Designing a minibinder against a head morphogenesis protein

The target is a head morphogenesis protein, or possibly one domain of it, and the binder is a 75-residue miniprotein.

Target sequence: MNGPTMCHTRGDSFVVQGRVSQDGIPVDITDWVIRSQVRNGSEVVAELVISMTDATKGLYRAEALDTTNWPLVTLDIDIHYAMPGGYKYTTPTGKVAVKPGGYYAP

Starting binder sequence: QLLSLLLDAPESTLDITNEFLTPDGVQRIPFNLKFINEKKKGKKKRKVRVSYKTYYYKKDENGNLVLEGEEEEEQ

The site comprises a target strand running from F14 to S21, the loop just after it, a neighboring surface that includes W32, I79, Y81, M83, Y87 and Y89, and the N-terminus. The binder's first strand pairs with the target strand, while a helix and two further strands cover the surroundings. All structures and binding effects here come from computation, not experiment. Each design is compared with its parent, the best design up to that point.

1. I16A is a poorer predicted binder than the starting design. I16, on the binder's first strand, rests against target V20, W32 and Y81, and with alanine there the binder cannot be placed reliably. A methyl group is probably too small to cover this hydrophobic patch. The parent stays.

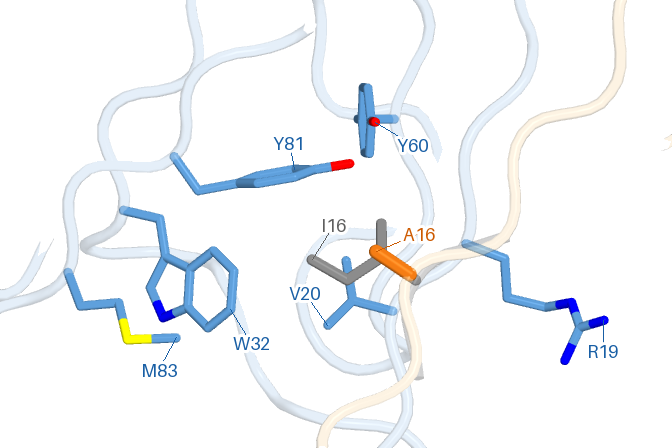
I16A, with the old side chain in gray, the new one in orange and target residues, including V20, W32 and Y81, in blue. Dashes in these pictures mark polar contacts in a single prediction; the discussion ignores those that don't recur across predictions.

2. E73F leaves predicted binding about the same. The glutamate, in the binder's C-terminal tail, lies against target M1, which phenylalanine only grazes. Elsewhere, binder Y52 gains contact with target P4, while binder F31 loses target Y81 and T90, and binder F35 loses target Y89. The substitution is not kept.

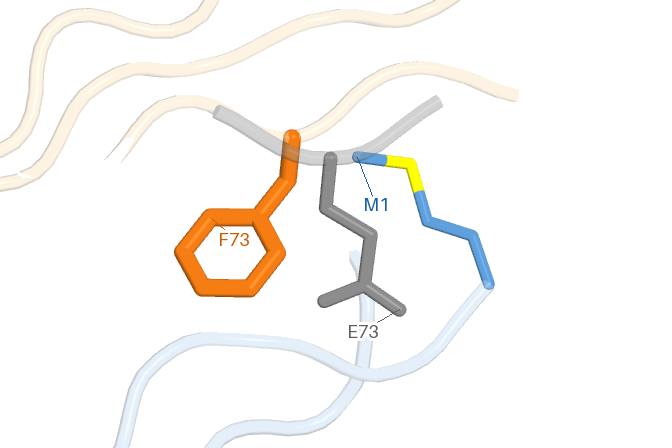
E73F beside target M1, with the old binder laid onto the new pose.

3. Q1N makes no real difference to predicted binding. The binder's first residue only brushes target D28, so shortening it gives up little. The variant's pose is uncertain, however, so its contacts cannot be read. Q1 stays.

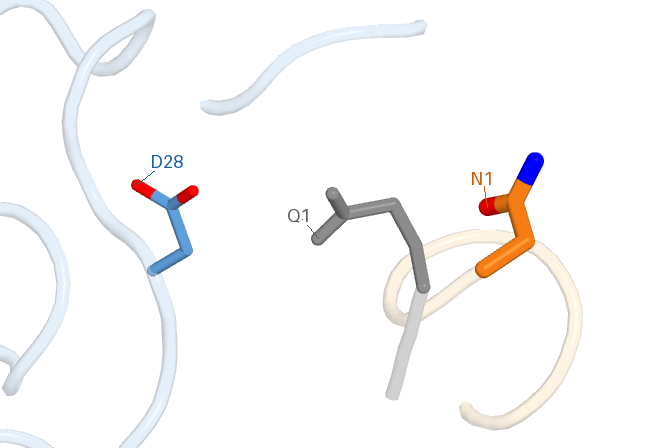
Q1N at the binder's N-terminus, with target D28.

4. Q75F is about as good a predicted binder as the parent. At the binder's C-terminus, phenylalanine turns a glancing contact with target P92 into proper packing, as aromatic rings often do with proline. Binder L2 loses target Q22, though, and with no net gain the substitution is dropped.

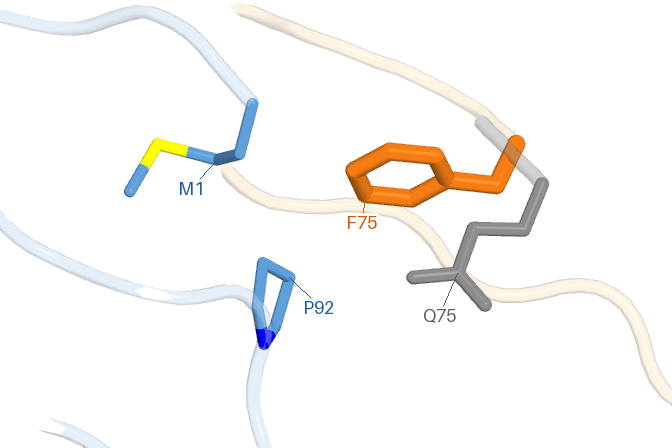
Q75F with target M1 and P92.

5. L14Q gives a poorer predicted binder. L14, on the binder's first strand, sits among target V20, W32 and M83, and the glutamine variant has no dependable pose. The likely cost is putting a polar amide among nonpolar side chains that offer it little hydrogen bonding. Leucine is retained.

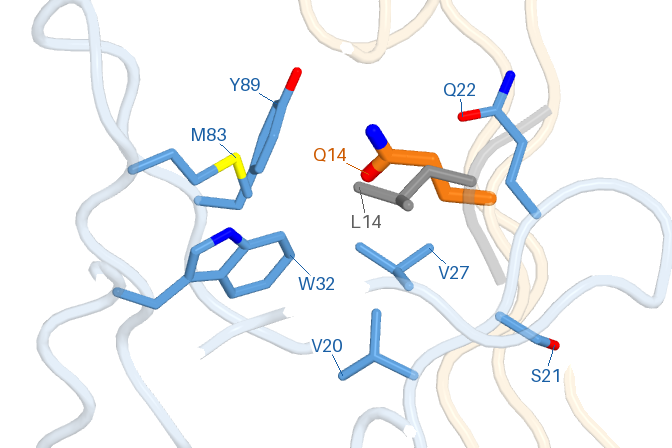
L14Q and its target neighbors, including V20, W32 and M83.

6. With Q1R, predicted binding is essentially unchanged. Arginine could in principle form a salt bridge with target D28, but it only skims that residue, as glutamine does, and binder L6 loses contact with target Q22. This terminal position seems too peripheral to matter much, and the parent stands.

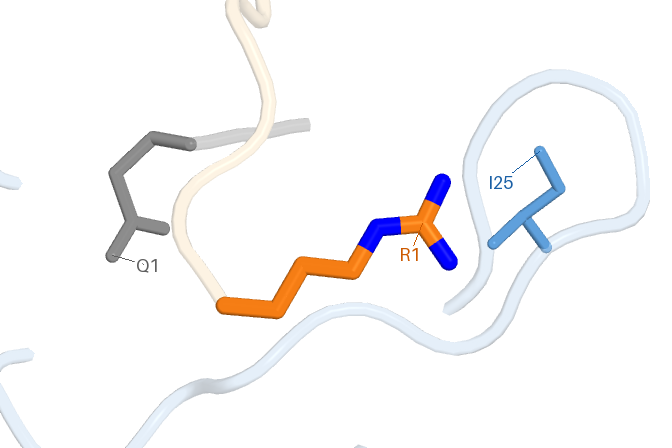
Q1R near target I25, with the old binder laid onto the new pose.

7. L33I is neither a better nor a poorer predicted binder. Both side chains lie against target Y89 from the binder's second strand. The ring apparently accepts either shape of aliphatic partner, and leucine stays.

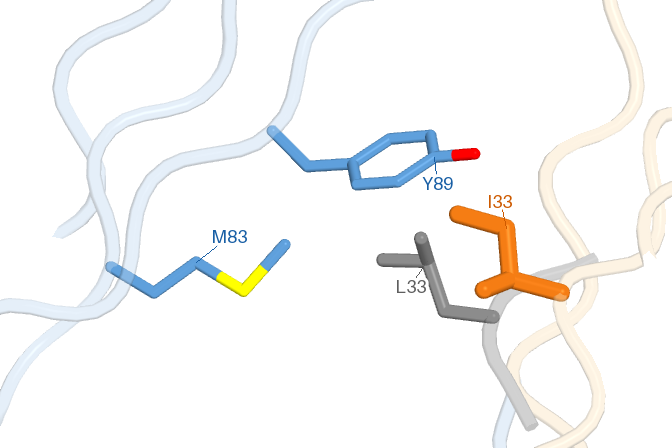
L33I with target M83 and Y89.

8. L2F also comes out level with the parent in predicted binding. In the binder's helix, leucine leans on target Q22, whereas phenylalanine makes only light contact with Q22 and V27. The extra bulk finds no snug fit and is not carried forward.

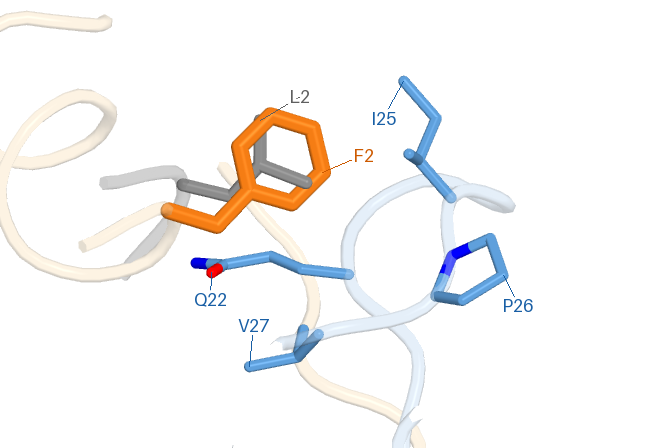
L2F with target Q22, I25, P26 and V27.

9. F20D is a poorer predicted binder. F20, toward the end of the binder's first strand, nestles against target M6, F14 and V16, and with aspartate the pose becomes uncertain. The substitution removes a large nonpolar surface and brings a charge to a hydrophobic cluster, either of which could explain the loss. F20 remains.

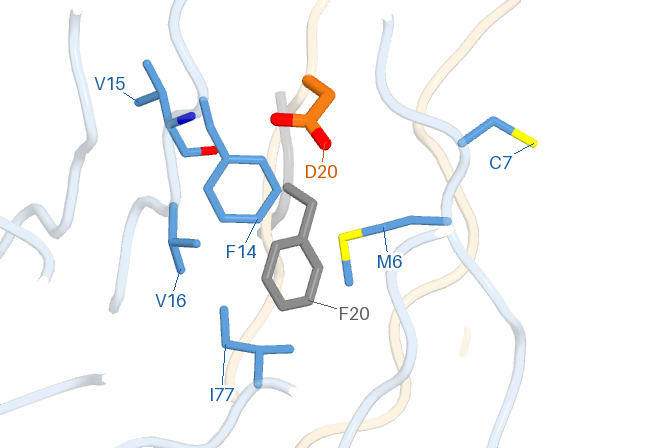
F20D with target residues including M6, F14 and V16, the variant laid onto the earlier design's pose.

10. S12L has little effect on predicted binding. Serine, at the start of the binder's first strand, hydrogen bonds to target D23, while leucine merely brushes Q22. Binder T13 also loses its backbone pairing with D23, and binder L2 and L6 leave Q22, although binder Y52 gains target P4. The bonds to this target loop appear dispensable, but the substitution brings no advantage and is dropped.

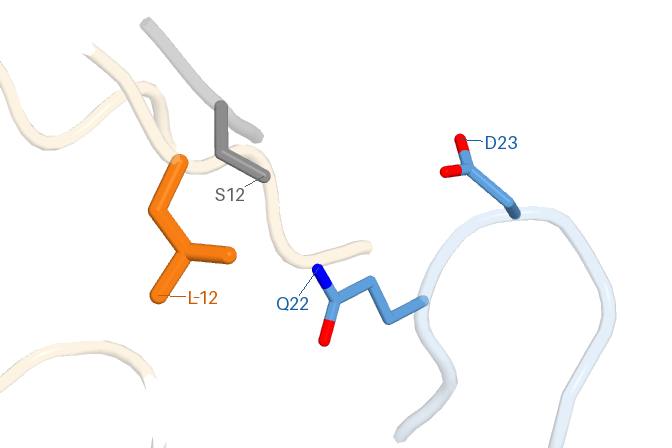
S12L beside target Q22 and D23.

11. T17W makes a poorer predicted binder. Binder T17 pairs with target R19 through the backbone, and the tryptophan variant cannot be positioned with confidence. Since that pairing does not directly involve the side chain, the contacts leave the loss unexplained. Threonine's preference for strands, or crowding by the indole, may be responsible. T17 is kept.

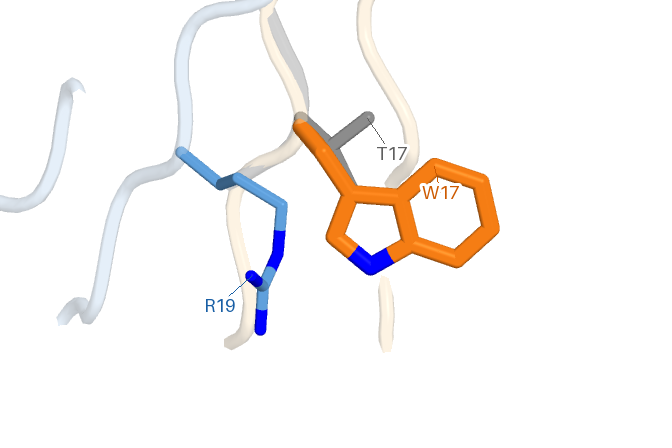
T17W with target R19.

12. F35R, too, is a poorer predicted binder. F35, on the binder's second strand, lies against target Y89, and the arginine variant has no well-defined pose. Arginine can stack on tyrosine, but a flexible, charged side chain seems a poor replacement for the ring here. The parent is unchanged.

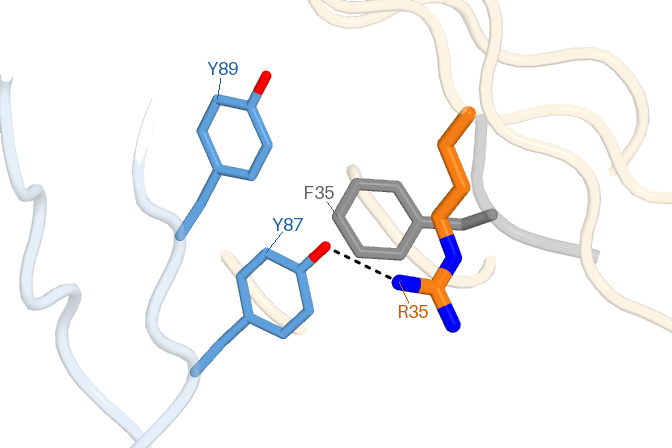
F35R with target Y87 and Y89.

13. T13S is a better predicted binder and becomes the parent. Threonine, early in the binder's first strand, makes backbone hydrogen bonds with target D23, whereas serine makes one with Q22. Binder L21, F31 and V50 gain contacts with target Q17, P4 and M1, respectively, while binder L2, S12 and F31 lose theirs with target Q22, D23 and Y81. Removing a methyl group may let the binder settle differently, though no single contact accounts for the gain.

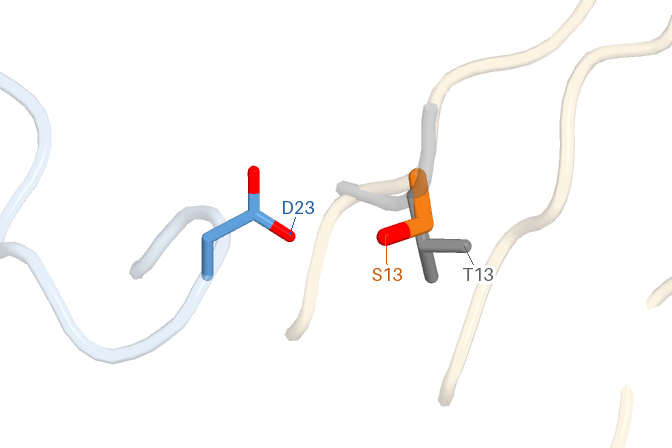
T13S beside target D23.

14. E19F, made on the T13S parent, is a poorer predicted binder. Position 19, on the binder's first strand, keeps its backbone pairing with target Q17, and the ring now lies against that residue too. However, binder L21 loses Q17 and binder L14 loses target M83. The new packing may come at the expense of existing contacts, and the substitution is set aside.

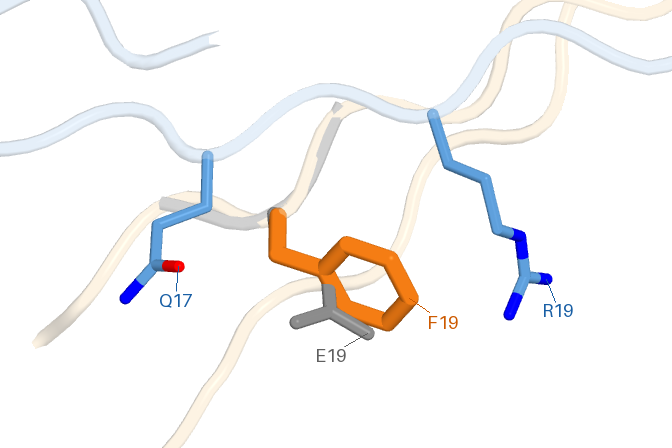
E19F with target Q17 and R19.

15. N18L gives a better predicted binder and is carried forward. Asparagine, in the binder's first strand, touches target V16 and, in the starting design, hydrogen bonds to Y60 and Y81. Leucine cannot make those bonds, but it keeps V16 and reaches I79. Binder L2 gains target V27, while binder L14 loses target W32 and M83, and binder V50 loses target Y89. The spot is probably hydrophobic enough that burying leucine is worth more than satisfying an amide.

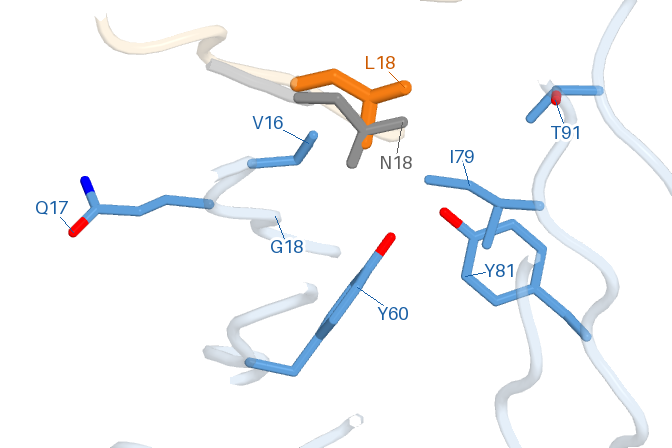
N18L among target residues including V16, Y60, I79 and Y81.

16. R46G is a poorer predicted binder. In the current parent, R46 on the binder's third strand lies against target Y87, whereas glycine makes no lasting contact with the target. A new contact between binder L3 and target M83 does not compensate. Glycine probably leaves the tyrosine uncovered and may also loosen the strand, so arginine is retained.

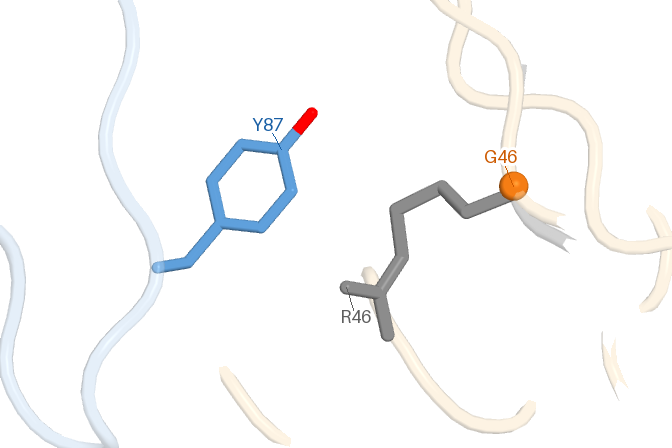
R46G beside target Y87.

17. E19F, now on the parent carrying T13S and N18L, is a better predicted binder and is adopted. It gives up glutamate's hydrogen bond to target Q17 but preserves the backbone pairing, and the ring lies across both Q17 and R19. Binder L7 also gains target Y87. The only sequence difference from design 14 is N18L, so the adjacent leucine presumably seats the strand in a way that lets the ring reach both long target side chains.

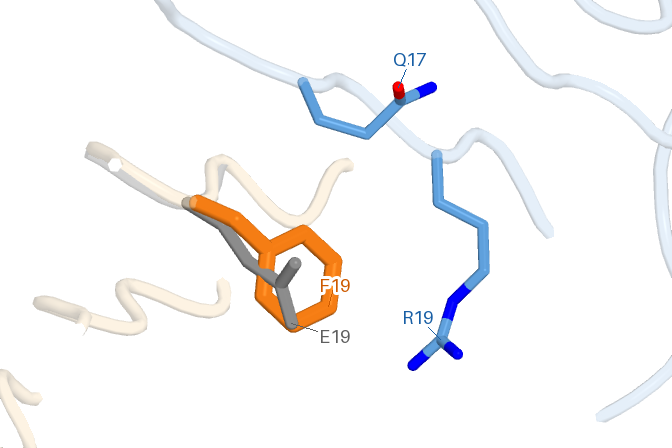
E19F with target Q17 and R19.

18. R46Q is a better predicted binder and becomes the new parent. Glutamine keeps the packing against target Y87 and adds a hydrogen bond to it. Binder L6 gains target M83, while binder I16 loses target V20. Together with the glycine result, this suggests that position 46 needs a side chain that reaches the tyrosine, but not a positive charge.

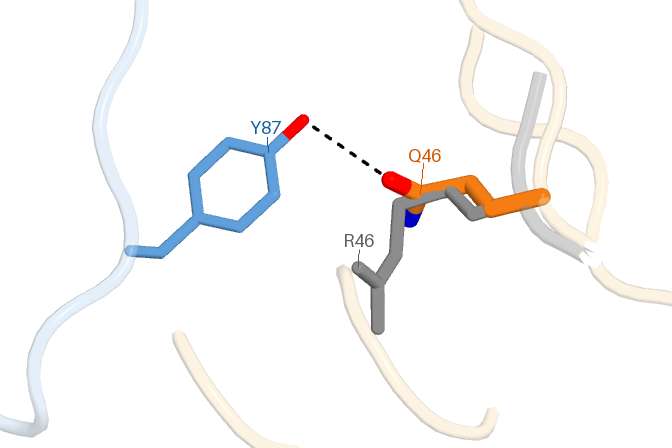
R46Q beside target Y87.

19. F19R is a far poorer predicted binder. Arginine maintains the backbone pairing and hydrogen bonds to target Q17, but the ring's packing across Q17 and R19 disappears. It also puts a positive charge near target R19, and repulsion may add to the loss. New contacts from binder E73 and Q75 to target M1 do not rescue it, and phenylalanine stays.

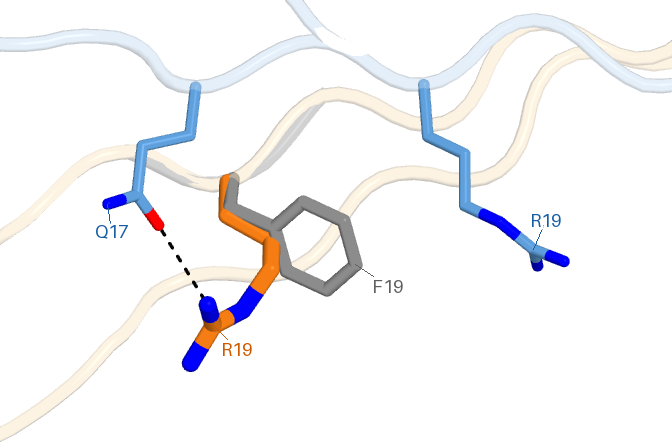
F19R with target Q17 and R19.

The best design overall is design 18, which carries T13S, N18L, E19F and R46Q. It is a far better predicted binder than the starting design, and its interface is modelled with confidence.

Final binder sequence: QLLSLLLDAPESSLDITLFFLTPDGVQRIPFNLKFINEKKKGKKKQKVRVSYKTYYYKKDENGNLVLEGEEEEEQ

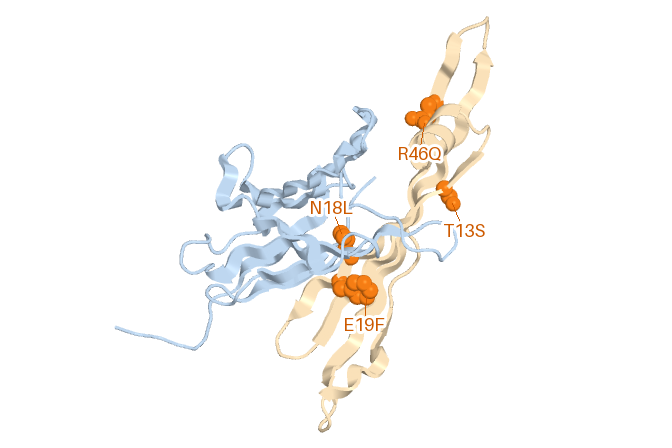
The whole final complex, with the target in pale blue, the binder in pale orange and the side chains that differ from the start as orange spheres.

For this target, the predictions favor a binder strand that pairs its backbone with target V15, Q17, R19 and S21 and presents large nonpolar side chains to the adjoining surface. These are binder L14 against target V20, I16 against Y81, L18 against V16 and I79, and F20 against M6, F14 and V16. On the strand's other face, they favor serine at 13, threonine over tryptophan at 17, and phenylalanine at 19 across target Q17 and R19, though that ring helps only once L18 is present.

Around target Y87 and Y89, the predictions favor phenylalanine at binder position 35 and a neutral hydrogen-bonding glutamine at 46, with leucine or isoleucine serving equally at 33. They argue against shrinking 16 or 46, putting polar or charged groups at 14, 20 or 35, and especially placing arginine at 19. The substitutions tried at 1, 2, 12, 73 and 75 change little, so the predicted gains lie mainly along the paired strand and beside target Y87.